Interviewer: The target is a universal stress protein from Acidimicrobiales, possibly just one domain: MTRTIIFCVDGSELSSDAVRKGVTLLQPGDRNILLTVADSPDQALLLGASGFAGGTVTPETFKEMQDAAQSAANEVLQTAVTDLGSDAPANLELVAITGNAGAAICAYADEINATTIVIGSRGLGGLKRAVLGSVSDHVVRHAPCAVLIFGDIADVHDHEAH

The starting binder is a nanobody: EVQLVESGGGLVQAGGSLRLSCAASGFRNLYYAMTWYRQAPGKEREWVAAINVVNHRPYADSVKGRFTISRDNSKNTVYLQMNSLKPEDTAVYYCNVYLDVKPHVMTKYWGQGTQVTVSS

In silico complex, binder last:
């Protein structure tokens, strides 16, 4: 059975720390994938907001927005791999997918038959009292495989962190 | 076609210095994180230093204060200045980059390596 581990990152310190913890605690997989989700604008939403009533979103403009989102995601990946430094697995693959983050992660994990997803408990701008951010909550509920969640478990005094 | 070519290796006495170069072609290195690795005989490949797109320059603990990574965008080249060399720095040094040549996947590229030998 091929062991495939997905490490999810979003550019936050929490996500990077989760990846480092996952790399430290797990034996390396046969495949090790550093995954981020490119935050592409929803074409249907943009057309609805700017479309018939005099909007100027063209196929060319939409492509430029998609390219920018992909480029930003690639920068997140490159930063995360350099932050891992000596902890990075030798066979680390860098992947940037598109879509709604939680759903996209789960769909990708299913597509490649991943055996484990490593994810931080919260991402950028996490809610103060929430144990899980919206992405990690979705992944825990819907993942086709094991999910390891890393992060600080809030106690009473951690509610003011940020 | 993408190529990374390392040079500047050689034999040097302990306490000496060398400057390694990684000449890139087929892409502009200024837009990508570039990394140096090394591999000593009988050991696994070890991460040494990196320079990212905003010029943050992390180093392995074993080389901090002795090695300096830099880049020259006009020559499309990354450098590793190695000072106060020790016998344990003896290794083949490789540069490495991930490139976005395919949709959704960054592809890893390696150079062929340059030998550094530090004698006692």
């Amino acid at each position: 059975m091929t062991r495939t581990i997905i490490f999810c990152v979003d550019g936050s310190e929490l996500s990077s720390d989760a990846v480092r913890k996952g790399v430290t605690l797990l034996q390396p997989g046969d495949r090790n994938i550093l995954l981020t989700v490119a935050d592409s604008p929803d074409q249907a939403l943009l057309l609805g907001a700017s479309g018939f009533a005099g909007g100027t979103v063209t196929p060319e403009t939409f492509k430029e927005m998609q390219d920018a989102a992909q480029s930003a995601a690639n920068e997140v990946l490159q930063t995360a791999v350099t932050d891992l430094g000596s902890d990075a697995p030798a066979n680390l693959e860098l992947v940037a997918i598109t879509g709604n983050a939680g759903a996209a992660i789960c769909a990708y994990a299913d597509e490649i038959n991943a055996t484990t997803i490593v994810i931080g408990s919260r991402g950028l701008g996490g809610l103060k009292r929430a144990v899980l951010g919206s992405v990690s909550d979705h992944v825990v509920r819907h993942a086709p495989c094991a999910v390891l969640i890393f992060g600080d478990i809030a106690d009473v005094h951690d509610h003011e962190a940020h | 076609e993408v190529q990374l070519v390392e040079s500047g290796g050689g034999l040097v006495q302990a306490g000496g210095s060398l400057r390694l170069s990684c000449a890139a072609s087929g892409f502009r290195n200024l837009y990508y994180a570039m990394t140096w690795y090394r591999q000593a005989p009988g050991k696994e490949r070890e991460w040494v230093a990196a320079i990212n797109v905003v010029n943050h320059r992390p180093y392995a603990d074993s080389v901090k204060g002795r090695f300096t990574i830099s880049r020259d965008n006009s020559k499309n080249t990354v450098y590793l200045q190695m000072n106060s060399l020790k016998p344990e720095d003896t290794a083949v040094y490789y540069c490495n980059v991930y490139l976005d040549v395919k949709p959704h996947v960054m592809t890893k590229y390696w150079g062929q390596g340059t030998q550094v030998t530090v004698s006692s």

Where do they meet?

Designer: Along a target helix, the loop after it and the strand from Leu92 to Ala96, numbering each chain sequentially. The nanobody's CDR1 and CDR2 face the helix, framework Trp47 rests on the loop, and CDR3 pairs backbones with the strand. All structures and binding outcomes here are computed, not measured.

Interviewer: What affinity change is expected from the binder edits Tyr32→Leu/Asp100→Gln/His104→Gly?

Designer: Tyr32 in CDR1 grazes target Gln78. In CDR3, Asp100 hydrogen-bonds to target Asn74, and His104 to the backbone of target Ala96. The prediction is a large decrease, with no reliable placement on the target. Losing the aspartate's bond may matter, but the three edits can't be separated.

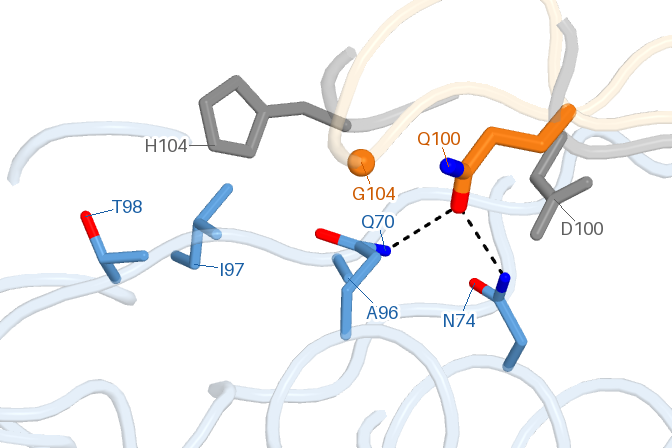
His104→Gly and Asp100→Gln near target Gln70, Asn74 and Ala96, with old side chains gray, new ones orange and target residues blue. The close-ups each come from a single predicted structure, whose polar contacts are dashed; a bond that most other predictions lack is treated as absent in the text.

Interviewer: Does Ala33→Leu/Pro103→Arg/His104→Gly cost us any binding?

Designer: Ala33 makes a backbone hydrogen bond to target Gln78, Pro103 has no lasting contact, and His104 holds target Ala96. No, predicted binding improves, and this becomes the baseline. Leu33 packs against target Gln78 and Val81. Arg103 forms a salt bridge with target Asp67, hydrogen-bonds to Gln66 and lies against Gln70, despite the like charge of target Lys63 nearby. Gly104 keeps the backbone pairing, which needs no side chain. The added helix contacts plausibly explain the shared gain.

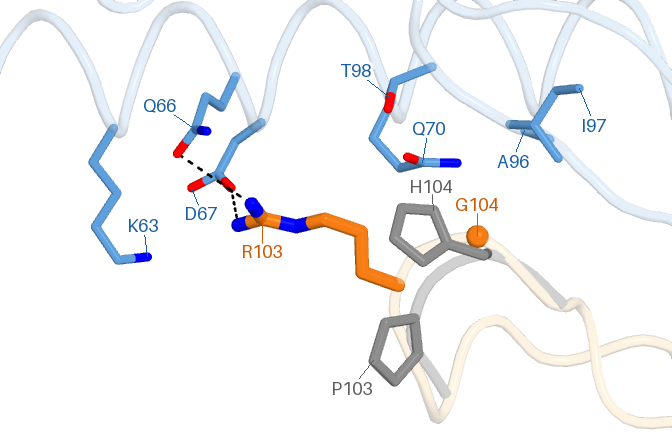
His104→Gly and Pro103→Arg with target Lys63, Gln66, Asp67, Gln70 and Ala96.

Interviewer: Could Tyr32→Phe/Val53→Asp/His56→Lys/Tyr98→Trp boost binding?

Designer: Tyr32 skims target Gln78. In CDR2, Val53 contacts target Glu75 and Gln78, and His56 packs and hydrogen-bonds with target Thr82. Tyr98 in CDR3 lies on target Leu92 and Leu94, bonding to the Leu92 backbone. No, it is predicted to reduce binding sharply, and no convincing pose emerges. Tryptophan may be too bulky there, though any of the edits could be responsible.

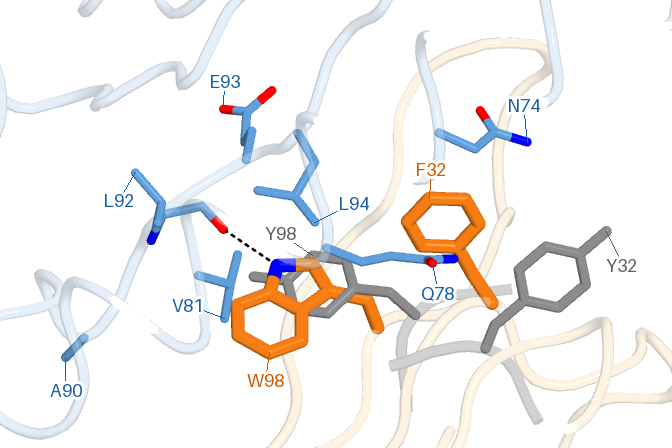
Tyr98→Trp and Tyr32→Phe with target Gln78, Val81, Leu92 and Leu94.

Interviewer: True or false: compared with the baseline, Arg103→Leu changes binding very little.

Designer: Arg103 reaches target Gln66, Asp67 and Gln70. False; predicted binding deteriorates. Leucine still packs on target Gln70, but the salt bridge and hydrogen bond disappear. That suggests the arginine's charged tip earns its place on this polar stretch of helix.

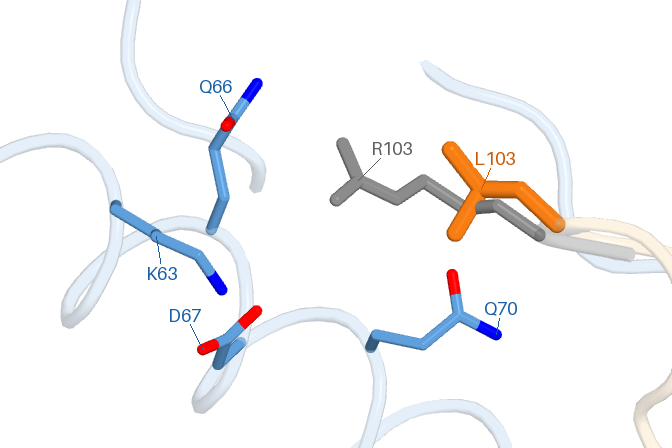
Arg103→Leu beside target Lys63, Gln66, Asp67 and Gln70.

Interviewer: Is Asn52→Tyr/Tyr98→Phe/Met106→Asn/Lys108→Leu a stronger binder than the baseline?

Designer: Asn52 in CDR2 touches target Gln78 and hydrogen-bonds to Thr82, and Tyr98 covers the strand's leucines. In CDR3, Met106 packs on target Asn74, Gln78 and Leu94, while Lys108 bonds to the backbone of target Ala90. No, it is predicted to be much weaker, without a dependable pose. Crowding at binder position 52 or lost hydrophobic packing at 106 could each contribute.

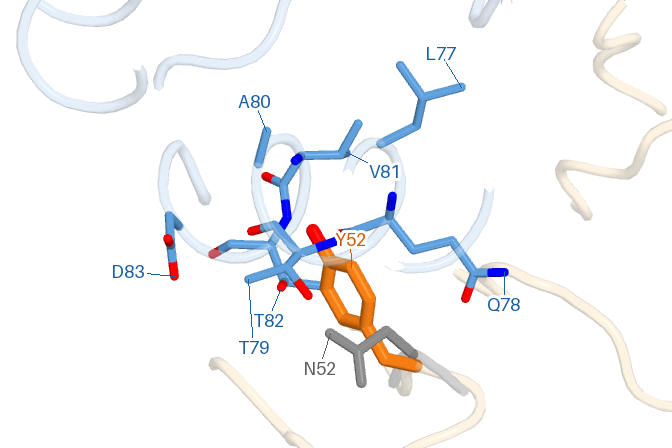
Asn52→Tyr, laid onto the earlier design's pose, near target Gln78, Val81 and Thr82.

Interviewer: I'm tempted to drop His56→Thr from the panel. Would I miss a better binder?

Designer: His56 both packs against and hydrogen-bonds to target Thr82. No, drop it; predicted binding declines steeply, and the nanobody finds no clear placement. Threonine can hydrogen-bond too, but may be too short to replace the ring. The histidine's loss could also explain the earlier result with lysine here.

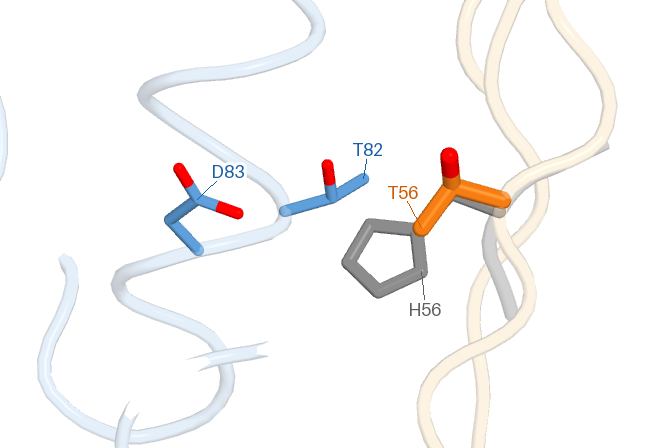
His56→Thr near target Thr82 and Asp83.

Interviewer: What affinity change should we expect from Leu33→His/Ala50→Gln/Tyr98→Val?

Designer: Leu33 sits on target Gln78 and Val81, Ala50 in CDR2 just brushes target Thr82, and Tyr98 spans target Leu92 and Leu94. A large predicted decrease, with no trustworthy pose. A polar ring against valine, extra bulk beside the helix and a smaller side chain over the leucines are all possible causes.

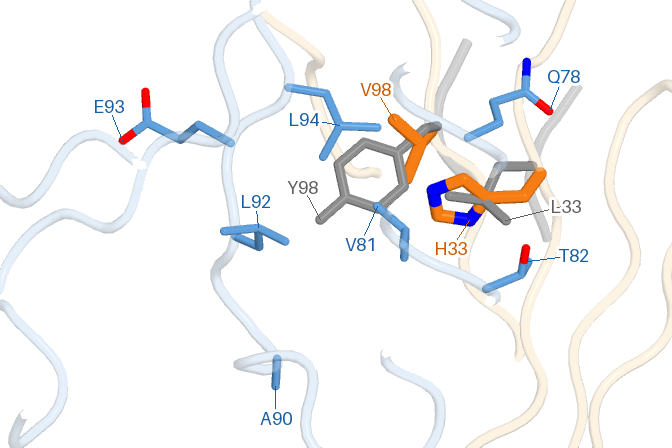
Leu33→His and Tyr98→Val, laid onto the earlier design's pose, with target Gln78, Val81, Leu92 and Leu94.

Interviewer: Does Lys108→Gln cost us anything?

Designer: Lys108 hydrogen-bonds to the backbone of Ala90 in the target's loop. No, it gains binding in the prediction and is carried forward. Glutamine keeps that bond, and the binder's framework Trp110 now packs on target Ala90. A backbone partner needs no counter-charge, so a neutral amide may settle against the loop more easily.

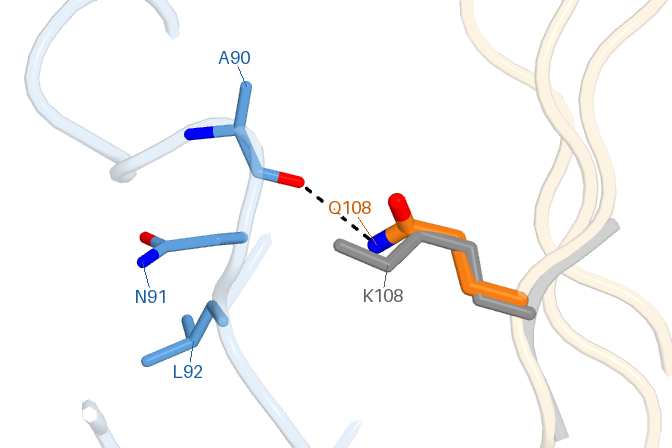
Lys108→Gln beside target Ala90, Asn91 and Leu92.

Interviewer: Could Tyr32→Phe/Asn52→Thr/Val53→Asp/Met106→Tyr boost binding?

Designer: Tyr32 hardly reaches target Gln78, Asn52 contacts Gln78 and Thr82, and Val53 contacts Glu75 and Gln78. Met106 touches target Gln78 and pairs backbones with Leu94. Yes, it is expected to boost binding, and it becomes the baseline.

The pose shifts. Phe32 packs against target Asn74, Gln78 and Leu94, while Tyr106 keeps the backbone pairing, packs on Leu77 and Leu94 and hydrogen-bonds to Asn74. Thr52 rests on target Gln78, and Asp53 hydrogen-bonds to it. The binder's framework Arg45 also engages the target loop. The two rings probably fill the space between helix and strand, though no edit can take sole credit. Phe32 and Asp53 also appeared in a design that fared badly, so their companions evidently matter.

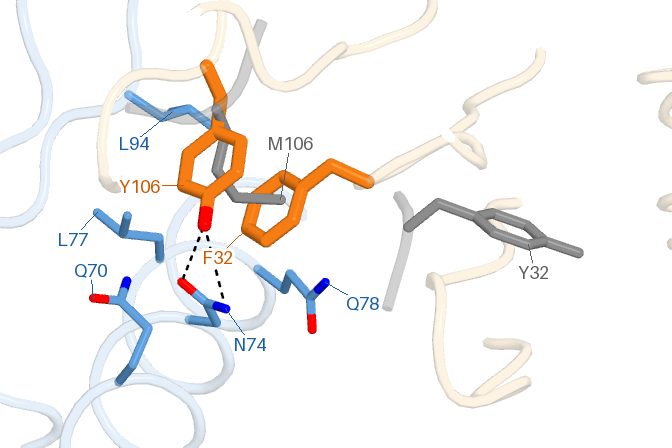
Met106→Tyr and Tyr32→Phe with target Asn74, Leu77, Gln78 and Leu94.

Interviewer: True or false: Tyr98→Phe changes binding very little.

Designer: Tyr98 packs on target Leu92 and Leu94 and hydrogen-bonds to the Leu92 backbone. True, as modelled, so the baseline keeps tyrosine. Phenylalanine loses the bond but retains both packing contacts, suggesting that the ring matters more than the hydroxyl.

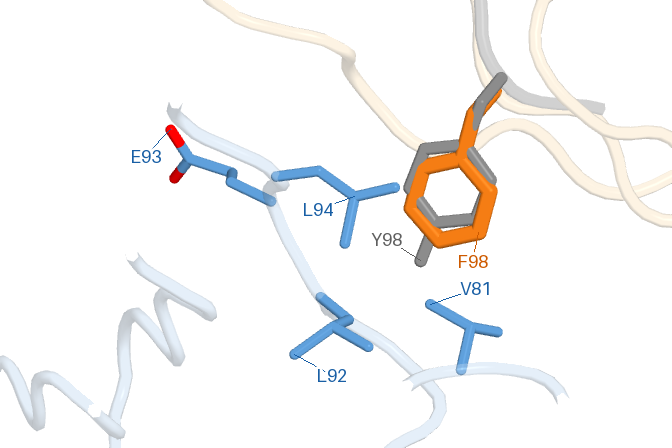
Tyr98→Phe with target Val81, Leu92 and Leu94.

Interviewer: Is Tyr98→Lys a stronger binder than the baseline?

Designer: It replaces the same ring over target Leu92 and Leu94. No, it is predicted to be far weaker, and no credible pose remains. Lysine lacks a flat packing face and would bring a charge onto a hydrophobic patch, which probably explains the loss.

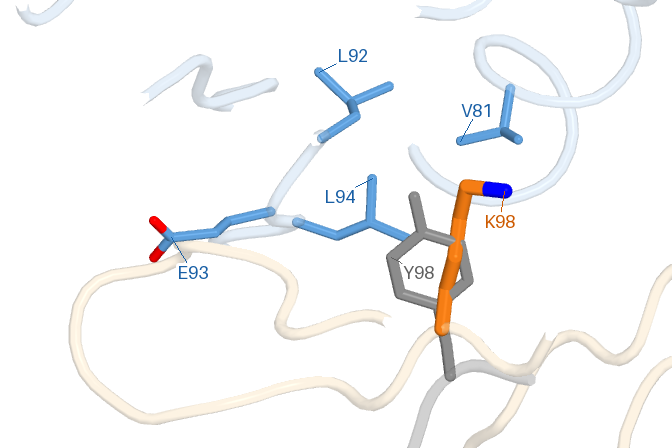
Tyr98→Lys, laid onto the earlier design's pose, near target Val81, Leu92, Glu93 and Leu94.

Interviewer: Would skipping Leu33→Glu/Gly104→Asp/Tyr106→Leu mean missing a better binder?

Designer: Leu33 touches target Val81, Gly104 pairs with target Ala96, and Tyr106 links target Asn74, Leu77 and Leu94. No, skip it; expected binding falls heavily, with no settled pose. The design adds acids to an already acidic target, one beside a valine, and removes a ring that joins helix to strand. Which hurts most is unresolved.

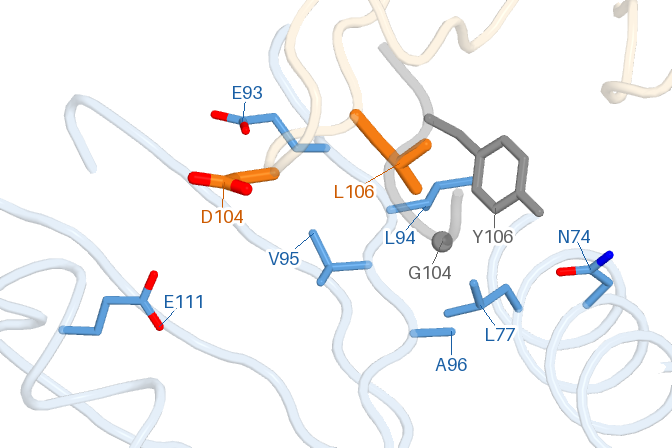
Tyr106→Leu and Gly104→Asp, laid onto the earlier design's pose, with target Asn74, Leu77, Leu94 and Ala96.

Interviewer: What is the expected affinity change for Phe32→Met?

Designer: Phe32 packs on target Asn74, Gln78 and Leu94, with a backbone bond to Gln78. None to speak of in the prediction, and phenylalanine stays. Methionine covers the same residues. The backbone bond goes, but the binder's Asp53 gains one to target Gln78. Nonpolar packing seems sufficient here, with or without a ring.

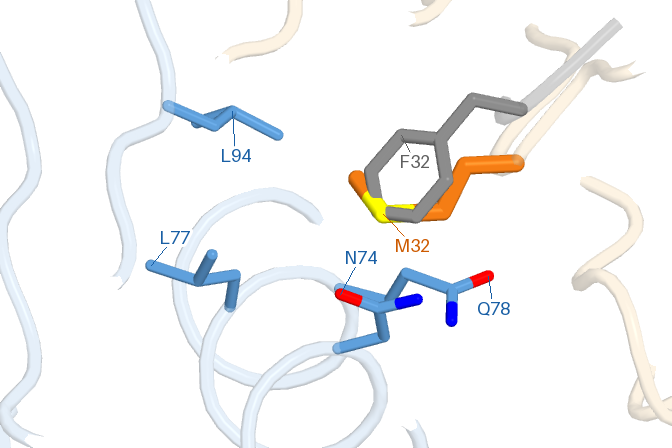
Phe32→Met among target Asn74, Leu77, Gln78 and Leu94.

Interviewer: Does Leu33→Ile/Tyr98→Phe/Tyr106→Ala/Gln108→Asn cost us binding?

Designer: Leu33 meets target Val81, Tyr98 and Tyr106 share target Leu94, and Gln108 bonds to the backbone of target Ala90 and Leu92. Yes, much of the predicted binding is lost, and the placement becomes uncertain. Phe98 is tolerated alone, so suspicion falls on the others: alanine may leave a cavity, asparagine may fall short of the loop, and isoleucine branches differently.

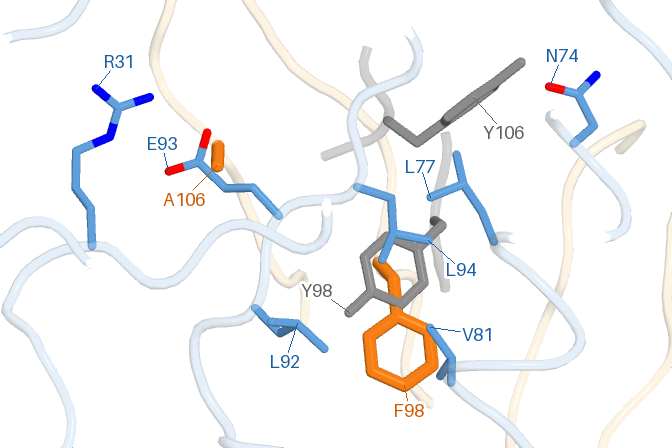
Tyr106→Ala and Tyr98→Phe, laid onto the earlier design's pose, with target Asn74, Leu77, Leu92 and Leu94.

Interviewer: Could Tyr98→Leu boost binding?

Designer: Again the tyrosine lies across target Leu92 and Leu94, bonded to the Leu92 backbone. No, it is predicted to reduce binding greatly. Leucine packs on target Val81 and Leu94 but loses Leu92 altogether. Since phenylalanine holds up, hydrophobicity alone seems insufficient; the position probably needs a ring that spans both leucines.

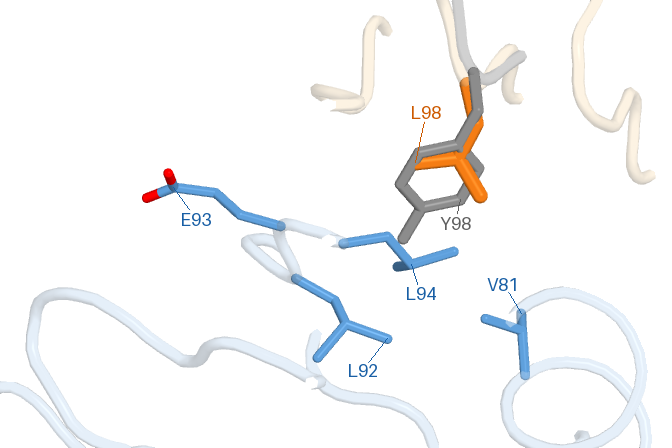
Tyr98→Leu with target Val81, Leu92 and Leu94.

Interviewer: Which design comes out best overall?

Designer: The one carrying Tyr32→Phe/Ala33→Leu/Asn52→Thr/Val53→Asp/Pro103→Arg/His104→Gly/Met106→Tyr/Lys108→Gln. It is predicted to bind far better than the start, with a confidently modelled interface: EVQLVESGGGLVQAGGSLRLSCAASGFRNLYFLMTWYRQAPGKEREWVAAITDVNHRPYADSVKGRFTISRDNSKNTVYLQMNSLKPEDTAVYYCNVYLDVKRGVYTQYWGQGTQVTVSS

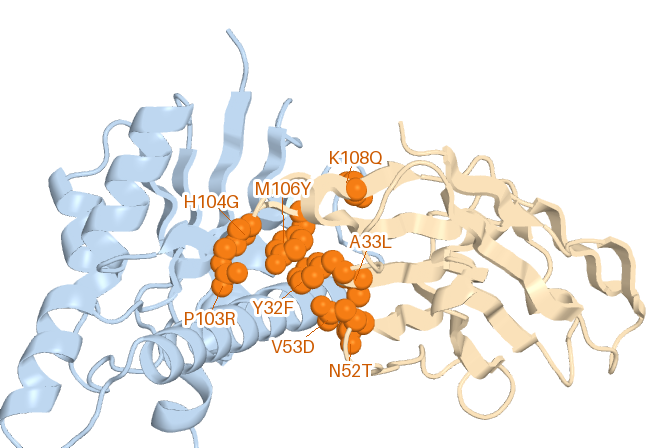
The final complex, target pale blue and binder pale orange, with side chains that differ from the start as orange spheres.

Interviewer: So what does this target want from a binder?

Designer: The predictions favor nonpolar packing between its helix and strand, around target Leu94. That means tyrosine or phenylalanine at binder position 98, phenylalanine or methionine at 32, and, on less direct evidence, tyrosine at 106 and leucine at 33. Binder residues 104 and 106 pair backbones with the strand.

Around that core, they favor polar partners: binder Arg103 for target Asp67, a neutral Gln108 for the loop backbone, and Thr52 and Asp53 beside target Gln78, with binder His56 retained. They argue against lysine or leucine at binder position 98, leucine at 103 and threonine at 56. Polar residues at 33 and smaller ones at 106 also look risky, though those appear only in combination with other edits.